Student: The target is a nuclease A inhibitor family protein from Chloroflexus, possibly just one domain of it, and the binder is a nanobody.

Target sequence: MAMPEPFSPAATAALAAFNAATGDLRMPSERDHPFIPVILGMITLSPQTVAQALDIPRNTPVSVQSFEHFFAPLTTRQPWHTTDDLPTLVGFAGLRDTLAASLRDPVVYRFGEGTVTVLIIGYLDDGTIAGVQTKVIET

Starting nanobody: EVQLVESGGGVVQPGGSLRLSCVASRIDVSIVAMAWYRQTPGNQRDWLATIISGGRTFYADSVKGRFTVSRDNAKNTVYLQMNSLRPEDTALYYCRDEVLLYWGQGTLVTVSS

In silico complex, binder last:
Amino acid sequence: MAMPEPFSPAATAALAAFNAATGDLRMPSERDHPFIPVILGMITLSPQTVAQALDIPRNTPVSVQSFEHFFAPLTTRQPWHTTDDLPTLVGFAGLRDTLAASLRDPVVYRFGEGTVTVLIIGYLDDGTIAGVQTKVIET
Amino acid sequence: EVQLVESGGGVVQPGGSLRLSCVASRIDVSIVAMAWYRQTPGNQRDWLATIISGGRTFYADSVKGRFTVSRDNAKNTVYLQMNSLRPEDTALYYCRDEVLLYWGQGTLVTVSS
């Protein structure tokens, strides 16, 4: 009997790429949080279906953000940035570029208030919904 | 397909310690983020701790300093070391694969005098 694999070839490649690109990156907020790869399977891409897959409670506030708008502040050098900030900017640009190369139609879903769960997700070549999740503490 | 089996729950006095185990099958714990949650009757599952593929760990404020998540890749097992236990830690404890979102069946921890 052949042993089933938990990941398709596309999902296996994506997980490896996302593990490498997320590394030690943390989403900046009052309490930094890692970026964690997710493979959601062959679901319809909507806030409702994603919330259900993640067991996010009904009635949780949701908002949608574009992929470009999410990454713009993370990858833009500001006048107050120093040499110590450059590795983080490069890391976010690498994550952005990896996700853009791996995902079709990427979108950002934001769930909750206070501690916001953020999903940056889209379609792999085989139709699997995948990407990364993180959390942001908003004050 | 993926199976996660928790064990190590039991009855302990306040201030005591327990170590929970989560043995994974058909998924490699070294390449996915693994997490612990707990649930009391009538409530949602609360996130407690996560260990990511690189080995770094993250904790909810309610358990930081008392609970430690760790991993043994050779045994394909994730642990939750729980110290300084309190009656409010009484719950059903679950491990979860945060990549494919599979849950274990849970192990009961009761903290009472």

Numbering each chain sequentially, where is the site?

Tutor: It spans the target's strand residues I36 to L40 and Q133, helical L15, N19, A53 and L54, and loop residues including F7, H33, P34 and D55. All structures and effects on binding here come from computation, not experiment. Each mutant is compared with the template, the best design so far.

Student: Is the I31K mutant, in CDR1, predicted to be a better binder?

Tutor: No, a poorer one. I31 packs against the target's L15 and makes a backbone hydrogen bond to N19. Lysine keeps the bond but loses the packing, and the binder's L101 loses the target's A53. A charged side chain probably suits leucine's nonpolar surface less well.

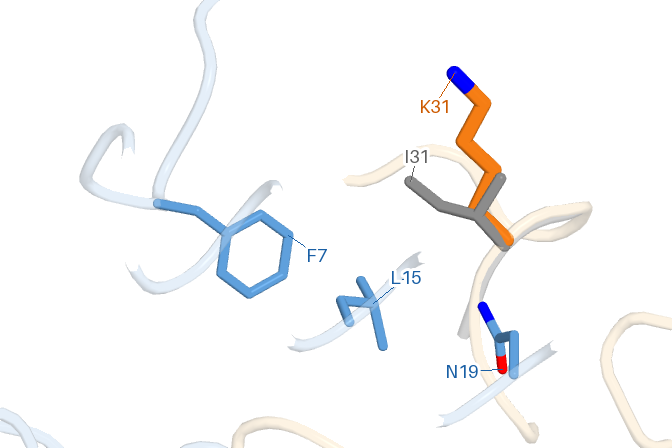
I31K beside the target's F7, L15 and N19, with the old side chain gray, the new one orange and target residues blue. The close-ups each come from a single predicted structure, whose polar contacts are dashed; a bond that most other predictions lack is treated as absent in the text.

Student: What's the predicted effect of E98D, in CDR3?

Tutor: Negative. E98 only grazes the target's I36, P37, V38 and Q133, yet the aspartate mutant has no reliable pose. The charge is unchanged, so length or loop shape may matter.

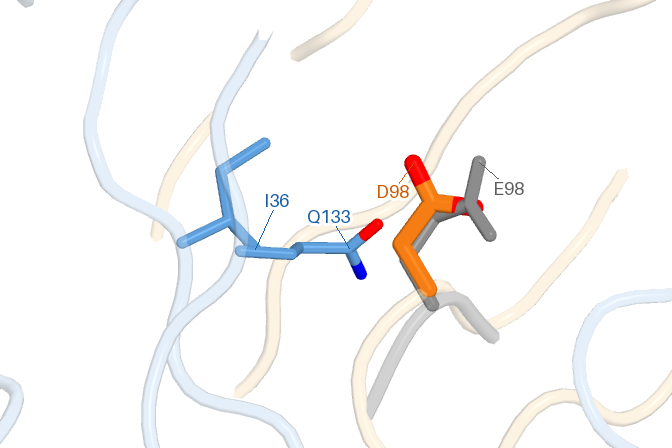
E98D with the target's I36 and Q133.

Student: Does V99I, next door, sacrifice predicted binding strength?

Tutor: Yes, heavily. V99 nestles among the target's F7, L15, P37, V38 and I39, and its backbone hydrogen-bonds to that of I39. With isoleucine, the complex becomes uncertain. There may be no room for another carbon.

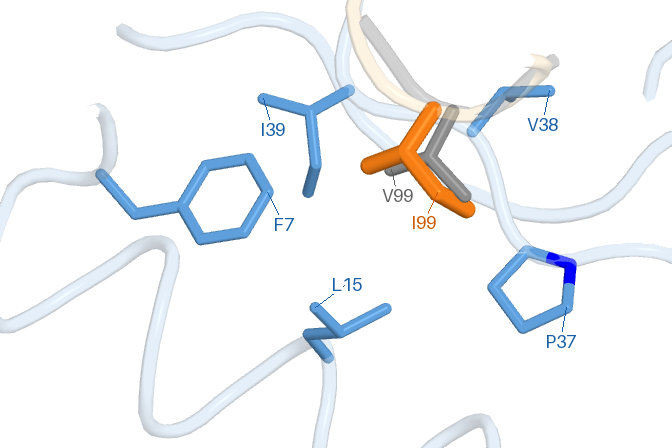
V99I with the target's F7, L15, P37, V38 and I39.

Student: What happens to predicted affinity with L101Y, also in CDR3?

Tutor: It falls. L101 rests on the target's L40, A53 and L54. Tyrosine trades A53 for V38 and hydrogen-bonds to Q133, while the binder's R96 loses its salt bridge to the target's D55. The gains apparently don't cover the losses.

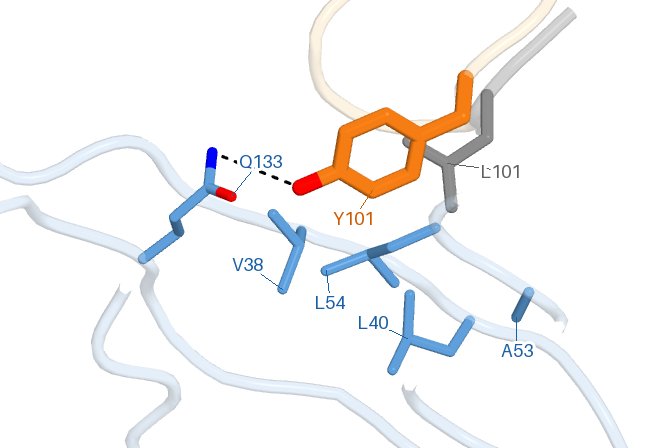
L101Y with the target's V38, L40, A53, L54 and Q133.

Student: Is E98G expected to bind better than the template?

Tutor: No, far worse, and its placement is unreliable. Glutamate's light contacts don't explain that. Since aspartate also scores poorly, the full side chain may help hold CDR3 in shape, and glycine could loosen the loop further.

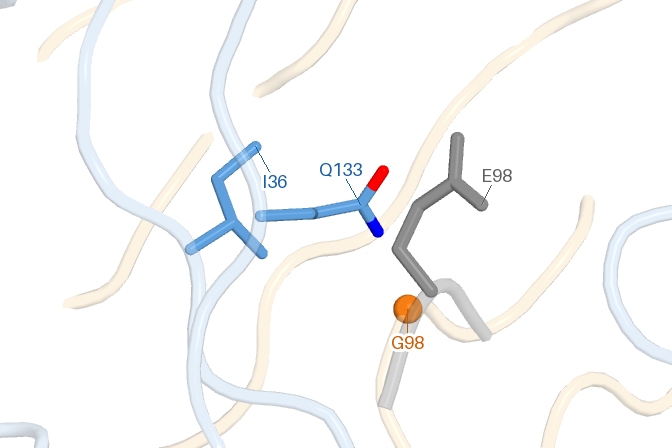
E98G laid onto the template's pose, with the target's I36 and Q133.

Student: What's the computed effect of A33W, in CDR1?

Tutor: Strongly negative. A33 sits against the target's I36, and the tryptophan mutant has no dependable pose. A double ring probably cannot fit where a methyl group does.

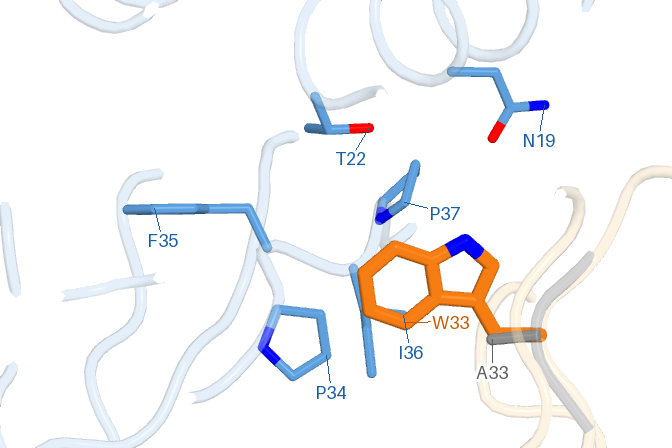
A33W laid onto the template's pose, with the target's N19, T22 and P34 to P37.

Student: Does F58S, in CDR2, cost any predicted strength?

Tutor: No, strength is roughly preserved. Packing on the target's P34 gives way to a hydrogen bond with R26, and the binder's R56 loses its salt bridge to the target's D24. The changes may offset each other, but the template stays as it is.

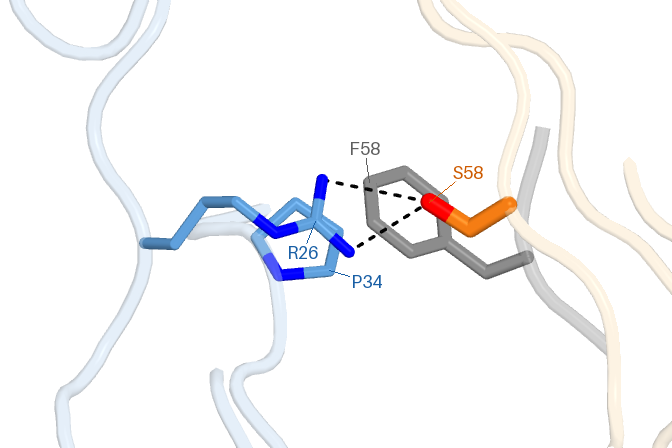
F58S with the target's R26 and P34.

Student: What happens to expected affinity with R56Q, in the same loop?

Tutor: It falls sharply. R56 packs and forms a salt bridge with the target's D24, though it lies near the like-charged R26. With glutamine, no convincing pose emerges. Losing the charge may contribute, but F58S drops that bridge without net cost, so the bridge alone is a doubtful explanation.

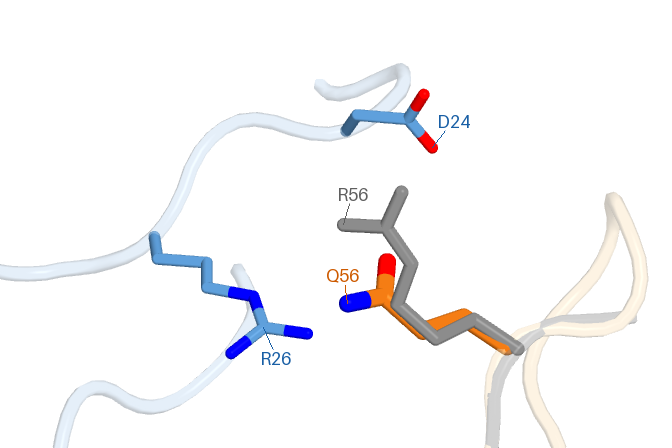
R56Q laid onto the template's pose, with the target's D24 and R26.

Student: Does S53D, also in CDR2, make a better binder in the predictions?

Tutor: No, a much poorer one. S53 hydrogen-bonds to the target's N19, whereas the aspartate mutant cannot be placed with confidence. A carboxylate is larger, costly to strip of water and unable to donate a hydrogen bond like serine's hydroxyl, any of which could matter.

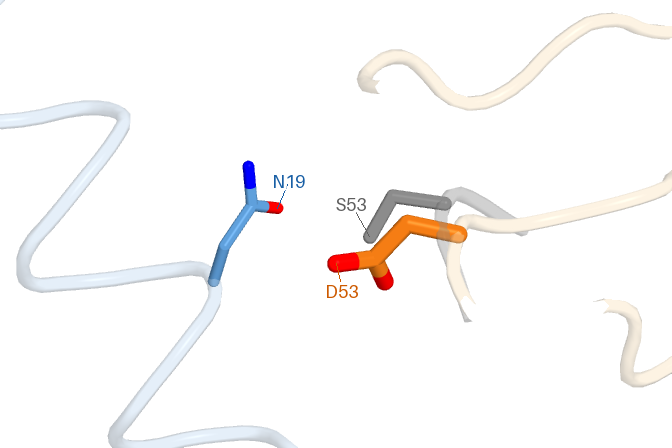
S53D laid onto the template's pose, with the target's N19.

Student: What's the modelled effect of V99A?

Tutor: Strongly negative, with no trustworthy pose. Alanine probably underfills the space among the target's F7, L15 and I39. Together with V99I, this suggests a close fit around valine.

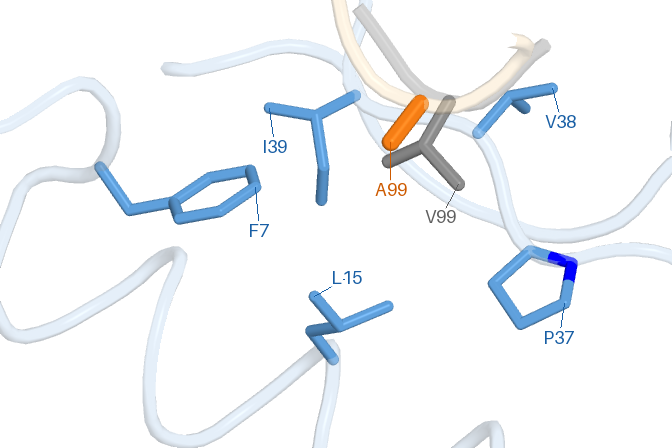
V99A laid onto the template's pose, with the target's F7, L15, P37, V38 and I39.

Student: Does I52Y, in CDR2, sacrifice predicted strength?

Tutor: Yes, a great deal. I52 lies against the target's P34, and with tyrosine the binding arrangement is unclear. The long, rigid ring may crowd this spot.

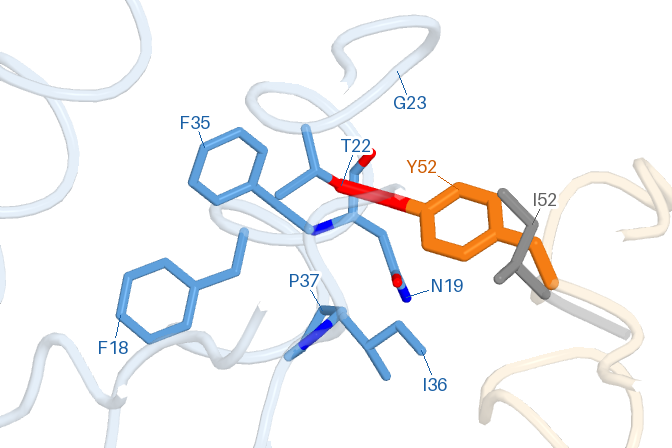
I52Y with the target's F18, N19, T22, G23, F35, I36 and P37.

Student: What happens to computed affinity with V32A, in CDR1?

Tutor: It drops steeply. V32 only brushes the target's F7 and L15, yet alanine leaves the pose in doubt. Those contacts don't account for it, though valine may support the loop itself.

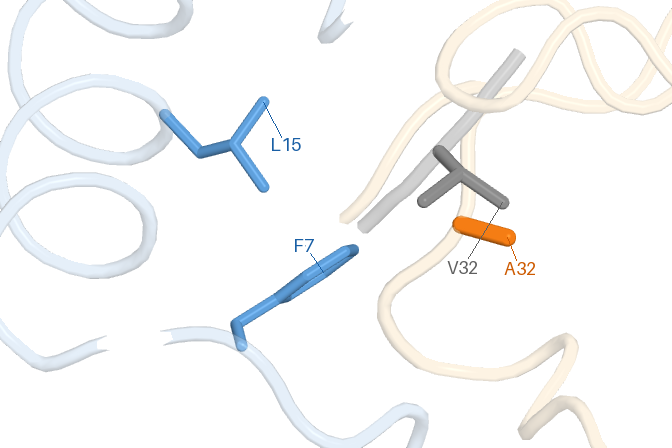
V32A with the target's F7 and L15.

Student: Is L100F, in CDR3, predicted to bind better?

Tutor: Yes, it's the better binder. Leucine touches the target's P6, F7 and I39. Phenylalanine keeps F7 and I39 and swaps P6 for L15, while the binder's V99 gives up F7. The ring seems to fill this hydrophobic patch more fully, and this mutant becomes the template.

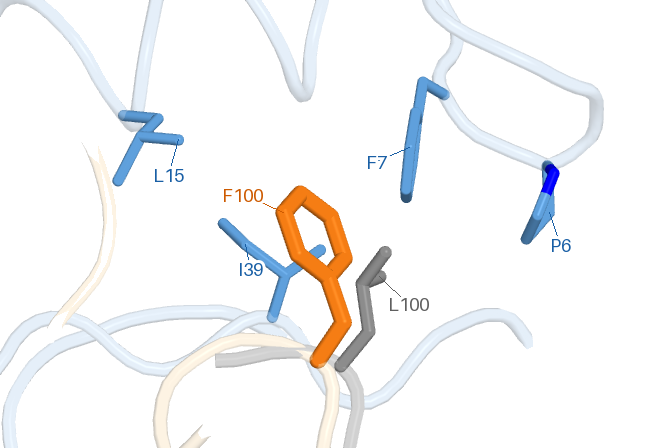
L100F with the target's P6, F7, L15 and I39.

Student: What's the predicted effect of F100N on that template?

Tutor: Strongly negative, with no credible complex. A small polar amide is probably a poor substitute for the ring against the target's F7, L15 and I39.

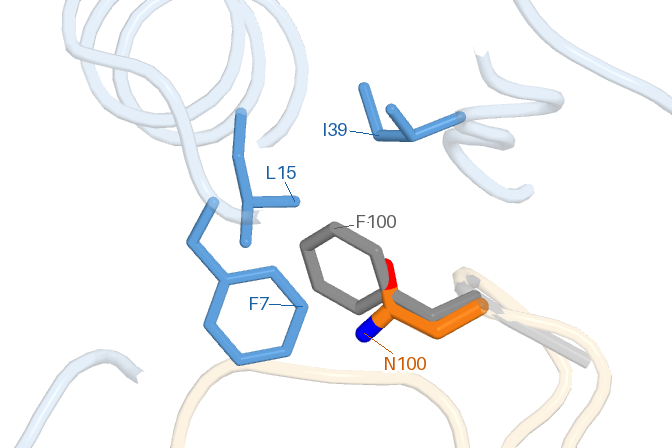
F100N laid onto the template's pose, with the target's F7, L15 and I39.

Student: Does F100V give up any modelled strength?

Tutor: Yes, a lot. Valine reaches only the target's F7, and the binder's V99 and L101 lose L15 and A53, respectively. Being nonpolar seems insufficient, as this position also needs reach.

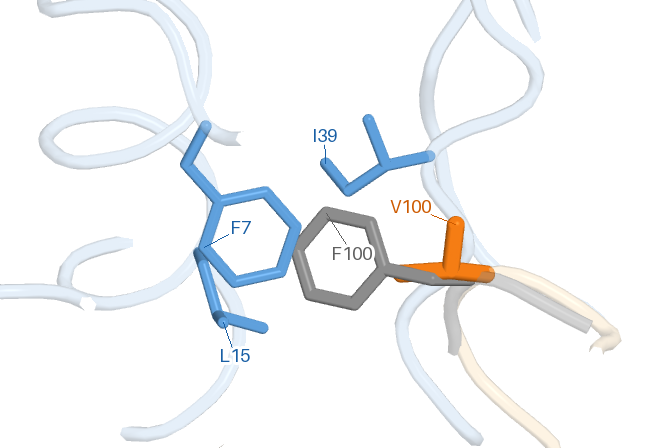
F100V with the target's F7, L15 and I39.

Student: What happens to predicted affinity with T50Y, in CDR2?

Tutor: It rises. Threonine scarcely reaches the target's I36, whereas tyrosine packs against H33, P34 and I36 and hydrogen-bonds to H33. It appears to fill unused space, and it joins F100 in the template.

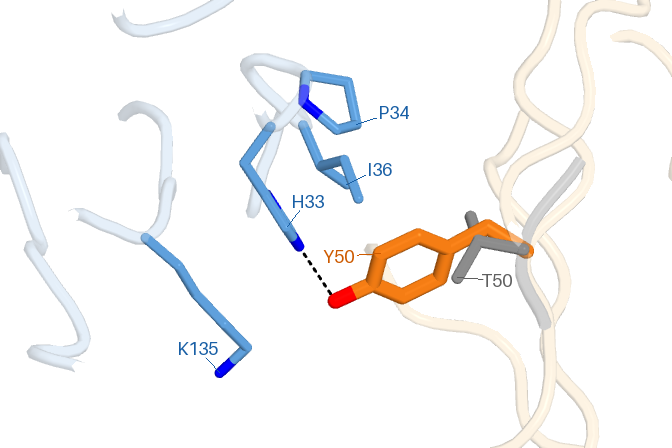
T50Y with the target's H33, P34, I36 and K135.

Student: Is Y50F expected to be a better binder than that?

Tutor: No, a poorer one. Phenylalanine keeps the packing on the target's H33, P34 and I36 but loses the hydrogen bond to H33. Only the hydroxyl differs, which suggests that the bond contributes.

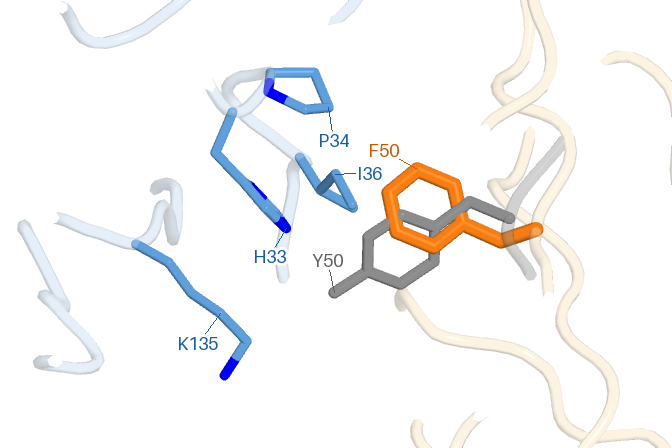
Y50F with the target's H33, P34, I36 and K135.

Student: Which design comes out best overall?

Tutor: T50Y/L100F, which has a confidently modelled interface and is predicted to bind far better than the starting nanobody.

Its sequence is: EVQLVESGGGVVQPGGSLRLSCVASRIDVSIVAMAWYRQTPGNQRDWLAYIISGGRTFYADSVKGRFTVSRDNAKNTVYLQMNSLRPEDTALYYCRDEVFLYWGQGTLVTVSS

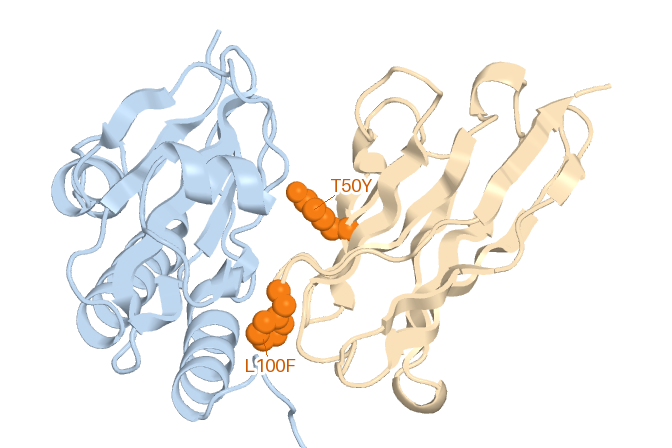
The final complex, with the target pale blue, the binder pale orange and the T50Y/L100F side chains as orange spheres.

Student: So what does this target want from a binder?

Tutor: The predictions favor a closely fitted hydrophobic CDR3. That means valine at 99, backbone-bonded to the target's I39, phenylalanine at 100 against F7, L15 and I39, and leucine at 101 beside A53 and L54. They also favor the binder's I31 on L15, a small residue at 33 against I36, and tyrosine at 50, offering both a ring and a hydroxyl to H33.

Around these, the model has the binder's S53 hydrogen-bonding to the target's N19 and R96 pairing with D55. The predictions also prefer keeping the binder's V32, E98 and R56, for reasons the contacts leave unclear, while position 58 tolerates serine. They disfavor new charges at 31 and 53, bulky rings at 33, 52 and 101, a larger or smaller residue at 99, and a short side chain at 100.